# Mutating a minibinder against a DUF86 domain-containing protein

A tryptophan on a helix of the target, a DUF86 domain-containing protein, marks the site for this 74-residue minibinder. Every structure and binding outcome below is computed, and none is measured.

Target sequence: MPHNEQAQSYLWDMREAAREITGFMRGIKFHEFEKNKMLRSAVERQLLIIGEAAVHISPQYRNQRPEIAWINLIGFRNVLAHEYGETLLNRVWLAATVSVPELLAGLLKLLPDDEK

Starting binder sequence: SRRARRRARKKRVFLTPRDFILENIKLTGEQKRELRAAVRESIRTGSSEALIAWLEKNLTPAQAEALKEIAASL

Predicted starting complex, target first:
């Protein structure tokens, strides 16, 4: 029970960060993303938040939720820390346009509606 | 040289999608073999056609569209 309560808080942080990325990326084409360093920096920050939150969720909880790509989310922090140039641009693009929408869909199934 | 740097940039355009796919998408052994072959062919020819064909055959439309944007950016 206490571990599930702690996981819920970190999952909430991940969902909110994923929602932010989804909003930032709405209607954005690759050419626009390529030219907009402020947008890329904002997306990168949210991806960092996702990875930091994910690492605090216990391995036991993570093993119960294999539909979420925990290792990839956590490992993306190394991409943000060590990659640059076109490689970083392309990997952030793919994280934001492929990985995050899939993550958000999974998180919405796990968490109650926070609208209220 | 400029020529060597240009070749290195073109190679990275094909290797980044390959690495993302292998790291993030569950594939059969046959799909992996075909992906690696498509990437090798794309690097050899300097053309994204082989990679794009593999993407369209093997991935969801959303996945393929995002990855094609990188492959077509040359």
């Amino acid at each position: 029970m206490p571990h599930n309560e702690q996981a819920q808080s970190y999952l909430w942080d991940m969902r909110e960060a994923a929602r932010e990325i989804t909003g930032f990326m709405r209607g954005i084409k690759f050419h626009e993303f390529e030219k907009n360093k402020m947008l890329r920096s904002a997306v990168e920050r949210q991806l960092l938040i996702i990875g930091e939150a994910a690492v605090h969720i216990s391995p036991q909880y993570r093993n119960q939720r294999p539909e979420i790509a925990w290792i990839n989310l956590i490992g993306f922090r190394n991409v943000l820390a060590h990659e640059y140039g076109e490689t970083l641009l392309n990997r952030v693009w793919l994280a934001a346009t492929v990985s995050v929408p899939e993550l958000l869909a999974g998180l919405l199934k796990l968490l109650p509606d926070d609208e209220k | 040289s400029r020529r060597a740097r240009r070749r290195a940039r073109k190679k990275r355009v094909f290797l980044t999608p390959r690495d993302f796919i292998l790291e993030n998408i569950k594939l059969t052994g046959e799909q992996k073999r075909e992906l690696r072959a498509a990437v090798r062919e794309s690097i050899r020819t300097g053309s994204s056609e082989a990679l794009i064909a593999w993407l369209e055959k093997n991935l969801t439309p959303a996945q393929a569209e995002a990855l094609k944007e990188i492959a077509a950016s040359l």

The target's Trp93 lies in a hydrophobic patch with Phe30, Leu94 and Val98. The binder covers it with Phe20 from helix 1 and Leu67, Glu69 and Ile70 from helix 4, while polar contacts reach target Asn72, Glu86, Arg91 and Glu102. All mutations are in the binder, and each variant is compared with the parent sequence, the best design so far.

## 1. Glu23→Trp and Ile70→Leu

With Glu23→Trp and Ile70→Leu present, the binder's hold is predicted to loosen. In the parent, Glu23 forms a salt bridge with target Arg91 and a backbone hydrogen bond with Asn72, while Ile70 rests against target Phe30, Asn90, Trp93 and Leu94. The variant cannot be placed reliably; lost charge or altered shape could be responsible.

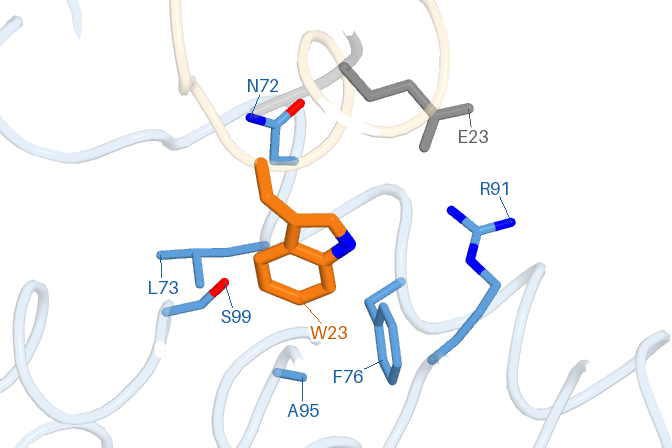
Glu23→Trp laid onto the parent pose near target Asn72 and Arg91, with the old side chain gray, the new one orange and target residues blue. Throughout, dashed lines are the polar contacts of just the one model drawn; some don't hold up in repeat predictions, and the text doesn't count them.

## 2. Arg18→Lys

If Arg18→Lys goes ahead, the variant is expected to roughly match the parent sequence. Neither side chain at this helix 1 position keeps contact with the target. Binder Ser73 newly meets target Phe30 without evident benefit, and the parent stays.

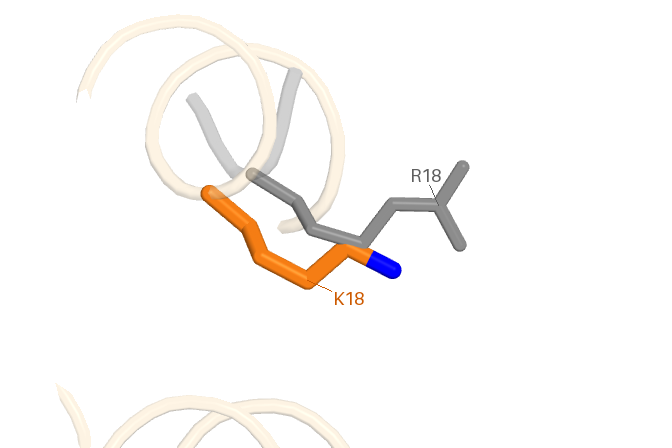
Arg18→Lys, with no target residue near enough to draw.

## 3. Pro17→Leu

Under Pro17→Leu, the modelled interface becomes much stronger. Proline has no stable contact, and leucine only grazes target Leu94. Binder Glu69 gains a hydrogen bond to the backbone of target Phe30, while binder Arg12 loses its salt bridge to target Glu86. These changes hardly explain so large a gain; removing proline may steady helix 1. Leu17 is carried forward.

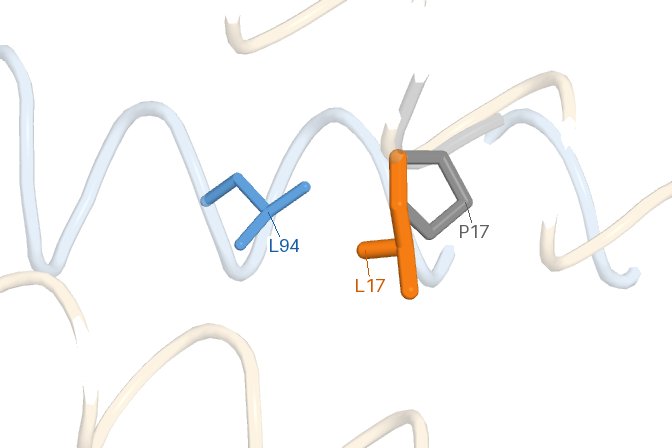
Pro17→Leu beside target Leu94.

## 4. Leu17→Glu

The prediction for Leu17→Glu is a large setback. Leucine lightly touches target Leu94, whereas the glutamate variant has no dependable pose. A charge may be costly so close to the hydrophobic patch. Leu17 stays.

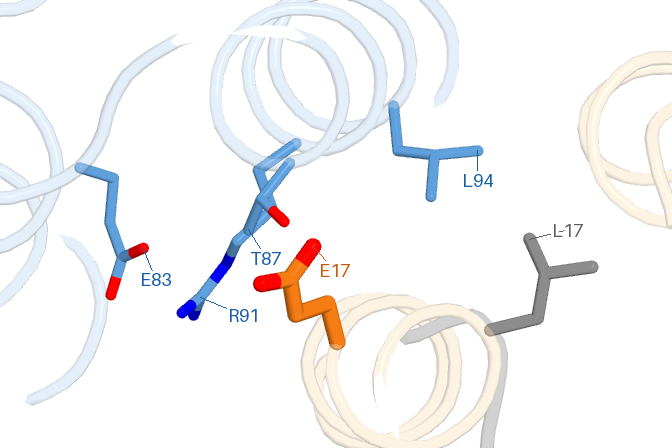
Leu17→Glu laid onto the parent pose near target Glu83, Thr87, Arg91 and Leu94.

## 5. Phe20→Ile and Ile70→Met

After Phe20→Ile and Ile70→Met, computed binding deteriorates sharply. Position 20 leaves target Leu94 and Val98 for Asn90, and position 70 also loses Leu94. The pose shifts: binder Glu69 reaches target Lys29, but binder Arg9 parts from target Glu86 and binder Glu23 loses its bond to target Asn72. Poorer coverage of Leu94 is a plausible cause, though neither mutation is isolated. Both are dropped.

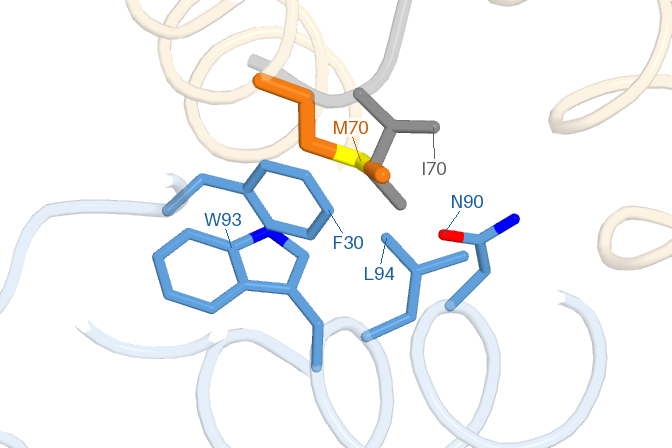
Ile70→Met among target Phe30, Asn90, Trp93 and Leu94.

## 6. Asn24→Gln

Asn24→Gln is, by prediction, a large improvement. Asparagine hydrogen-bonds to target Asn72; glutamine, one methylene longer, lies against that residue and bonds to target Ser99 instead. Binder Thr16 also meets target Arg91, and binder Glu65 forms a salt bridge with target Lys29, so the benefit may extend beyond the added reach. Gln24 joins the parent sequence.

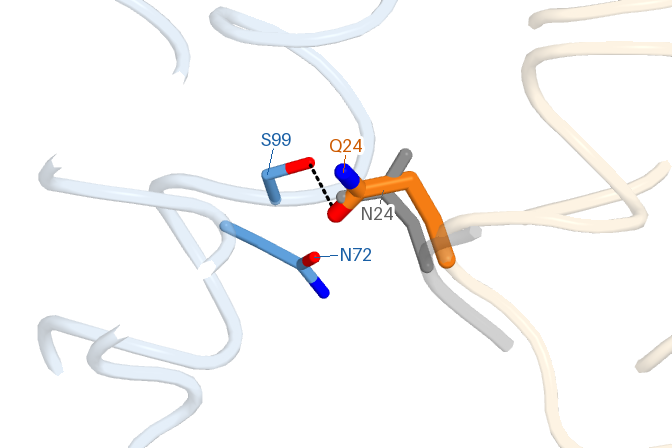
Asn24→Gln with target Asn72 and Ser99.

## 7. Ala66→Ser

Provided Ala66→Ser is present, the binder's predicted hold stays about the same. This helix 4 position keeps its backbone hydrogen bond with target Trp93, and serine adds a bond to target Thr97. The cost of desolvating the hydroxyl, or binder Thr16 leaving target Arg91, may offset it. Ala66 stays.

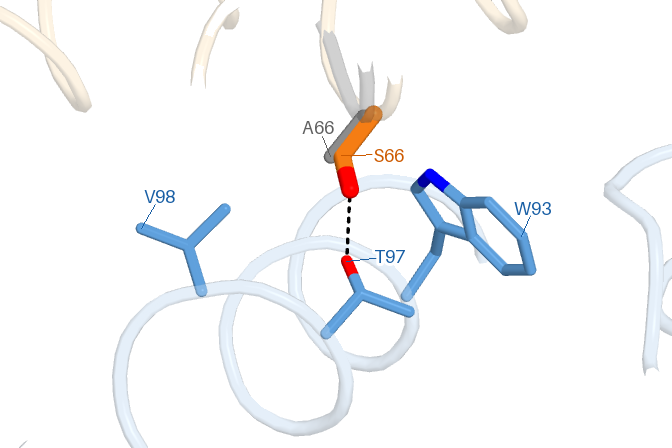
Ala66→Ser near target Trp93, Thr97 and Val98.

## 8. Phe20→Asn and Ala66→Asn

If Phe20→Asn and Ala66→Asn go ahead, the parent sequence remains by far the better predicted binder. Polar amides replace both the ring covering target Leu94 and Val98 and the small residue beside target Trp93. No trustworthy pose emerges, so lost hydrophobic packing is only an inference.

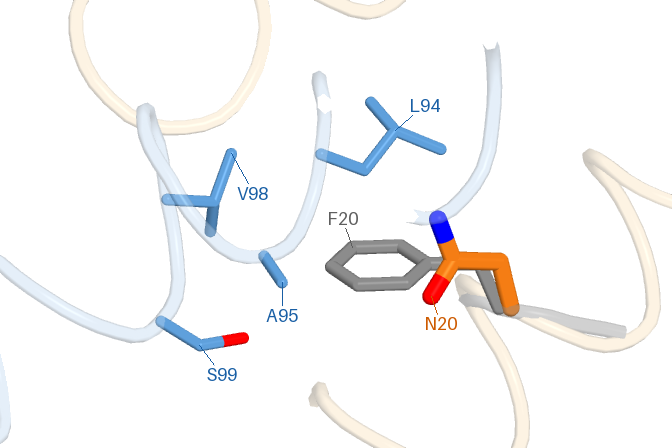
Phe20→Asn laid onto the parent pose near target Leu94, Ala95 and Val98.

## 9. Thr16→Asn

Under Thr16→Asn, the modelled interface becomes weaker. This helix 1 position trades packing against target Arg91 for a hydrogen bond to Thr87, and binder Glu65 loses its salt bridge to target Lys29. The new bond apparently does not repay what threonine provides, and Thr16 stays.

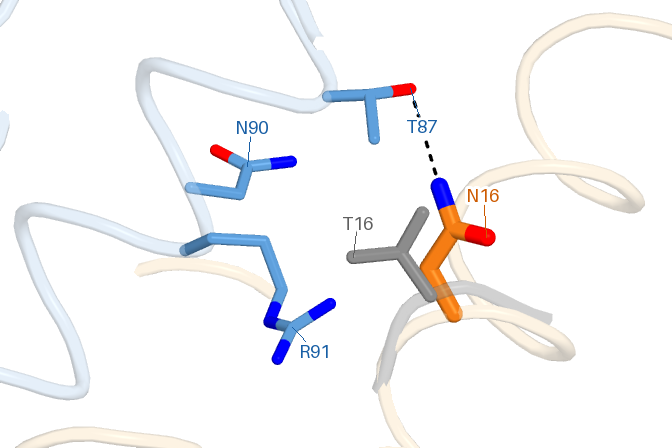
Thr16→Asn near target Thr87, Asn90 and Arg91.

## 10. Phe20→Trp and Glu23→Phe

Phe20→Trp with Glu23→Phe amounts to a predicted setback. Tryptophan still covers target Leu94 and Val98, but Phe23 only brushes target Asn72 and cannot form a salt bridge with Arg91. Binder Gln24 switches its bond from target Ser99 to Asn72, and the contacts of binder Thr16 and Glu65 lapse. Losing the acid may matter, as in variant 1, but it is never replaced alone. Neither mutation is kept.

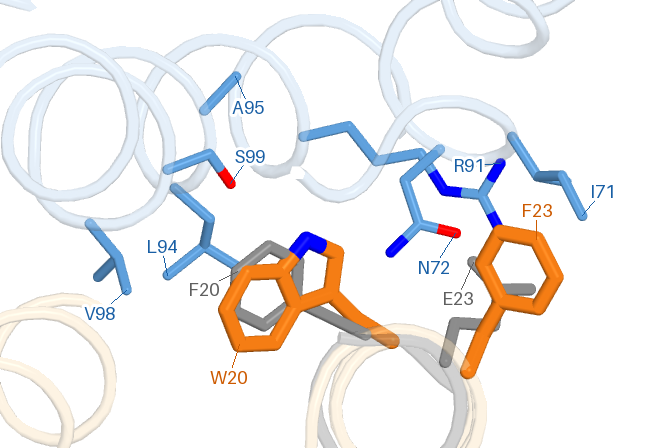
Phe20→Trp and Glu23→Phe facing target Asn72, Arg91, Leu94 and Val98.

## 11. Leu67→Phe and Glu69→Asp

After Leu67→Phe and Glu69→Asp, computed binding remains comparable. Phe67 meets target Leu94 as leucine does. The shorter Asp69 still lies against target Phe30 and Trp93 but loses the bond to the Phe30 backbone. Binder Phe20 gains target Ala95, and binder Glu65 releases target Lys29. Gains and losses may cancel; the parent stays.

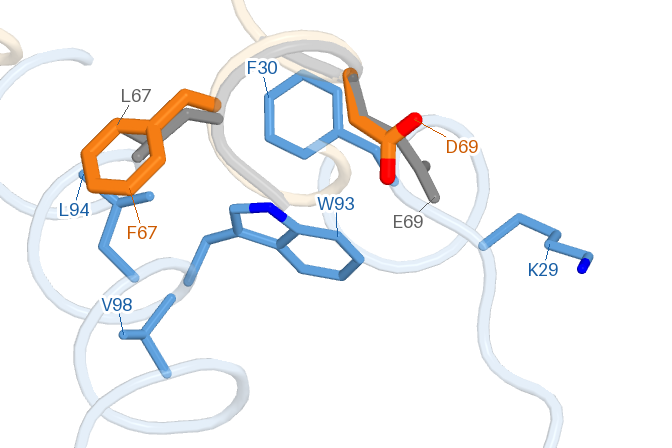
Leu67→Phe and Glu69→Asp near target Phe30, Trp93 and Leu94.

## 12. Gln63→Phe and Ala66→Leu

Gln63→Phe with Ala66→Leu is a severe predicted impairment, and both are dropped. Phenylalanine cannot reproduce glutamine's hydrogen bond to target Glu102, and leucine may crowd target Trp93, where alanine and serine fit. Without a reliable pose, both explanations are tentative.

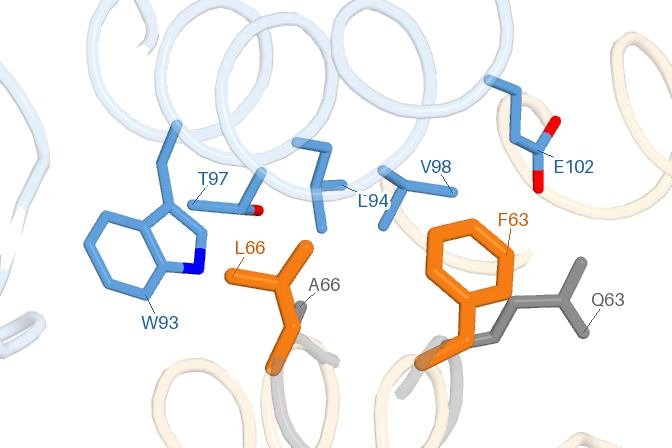
Gln63→Phe and Ala66→Leu laid onto the parent pose near target Trp93, Thr97 and Glu102.

## 13. Gln63→Asn

With Gln63→Asn present, the binder's grip is expected to hold about level. The shorter amide gives up the bond to target Glu102 and rests on Val98, while binder Glu65 loses its salt bridge to target Lys29. Neither polar contact seems essential. Gln63 stays.

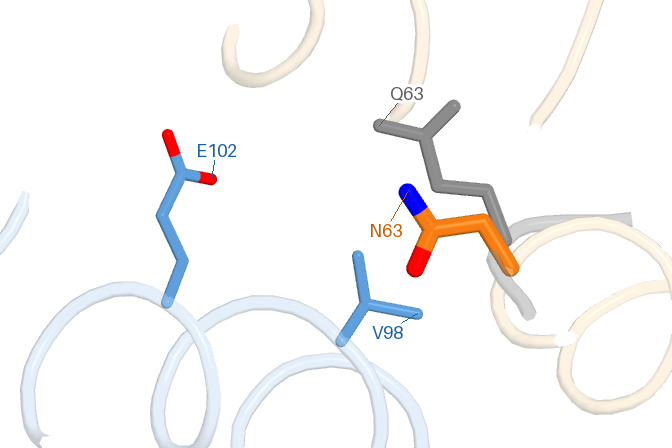
Gln63→Asn with target Val98 and Glu102.

## 14. Gln24→Asn and Leu67→Phe

If Gln24→Asn and Leu67→Phe go ahead, the parent sequence is outperformed in predicted binding. Asn24 gives up target Ser99 and bonds to Asn72 again. Phe67 spans target Leu94 and Val98, binder Phe20 adds target Ala95, and the binder's Glu65 salt bridge disappears.

This sequence differs from variant 3 only by Phe67, yet surpasses the design that displaced variant 3. That points to the ring as helpful, probably through broader hydrophobic coverage. Both mutations are carried forward.

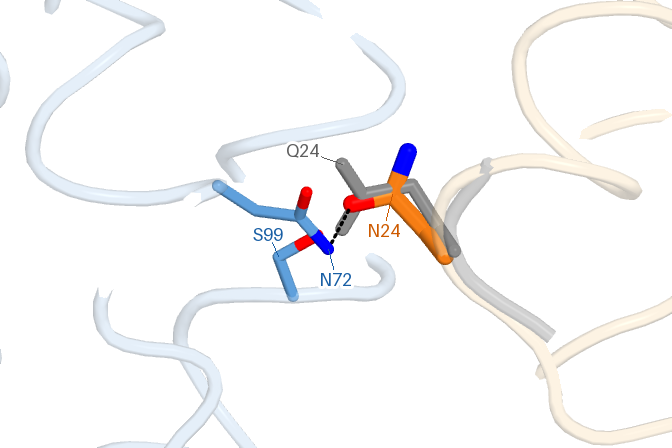
Gln24→Asn with target Asn72 and Ser99.

## 15. Phe20→Leu

Under Phe20→Leu, the modelled interface becomes much weaker. Leucine keeps target Leu94 and meets Arg91 but abandons Ala95 and Val98. Binder Arg9 loses target Glu86, and binder Glu23 loses its bond to target Asn72. This single mutation suggests that hydrophobicity is insufficient here without the ring's size and shape. Phe20 stays.

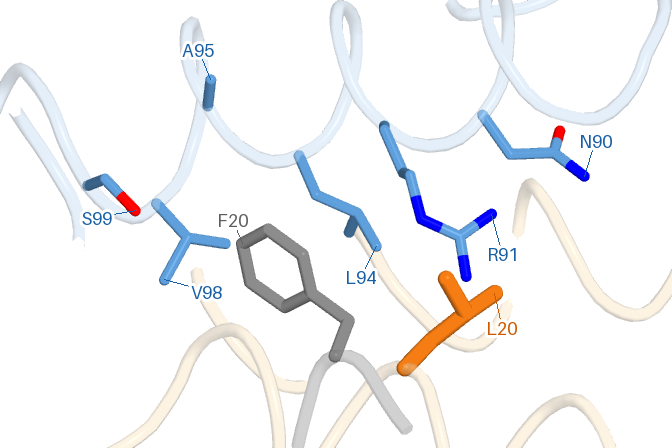
Phe20→Leu among target Arg91, Leu94, Ala95 and Val98.

## 16. Gln63→Leu and Phe67→Tyr

The prediction for Gln63→Leu with Phe67→Tyr is a large setback. Leu63 exchanges target Glu102 for Val98, Tyr67 makes no lasting contact, and binder Phe20 loses target Ala95. Since Asn63 makes the same exchange harmlessly, suspicion falls on the tyrosine hydroxyl being hard to bury against target Leu94 and Val98, though it is not tested alone. Neither mutation is kept.

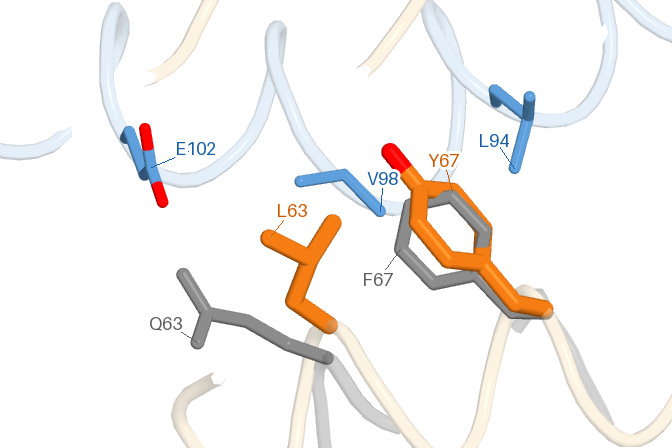
Gln63→Leu and Phe67→Tyr near target Leu94, Val98 and Glu102.

## What the target wants

Variant 14 is the best design overall, with a confidently modelled interface and far better predicted binding than the start. Its net mutations are Pro17→Leu and Leu67→Phe.

Final binder sequence: SRRARRRARKKRVFLTLRDFILENIKLTGEQKRELRAAVRESIRTGSSEALIAWLEKNLTPAQAEAFKEIAASL

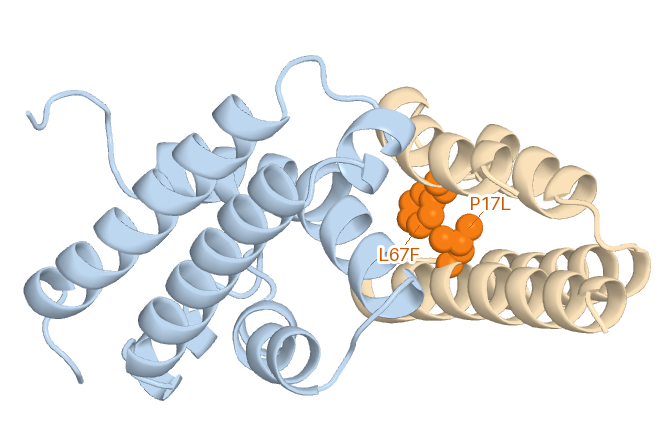
The final complex, with the target pale blue, the binder pale orange and side chains that differ from the start as orange spheres.

The predictions favor phenylalanines at binder positions 20 and 67 over target Leu94 and Val98, with leucine nearby at binder position 17. The best model keeps binder Ile70 and Glu69 against target Phe30 and Trp93, with a small residue at position 66. Around that core, it retains binder Thr16 and an acidic Glu23 at target Arg91, and an amide at position 24 facing target Asn72. Either glutamine or asparagine serves at position 63.

The predictions disfavor proline or glutamate at binder position 17, a smaller, nonaromatic residue at 20, and asparagine at 16. On evidence from paired mutations only, they also caution against aromatics at 23, larger side chains at 66 and tyrosine at 67. Close nonpolar coverage of the patch appears more dependable than simply adding a hydrogen bond at its edge.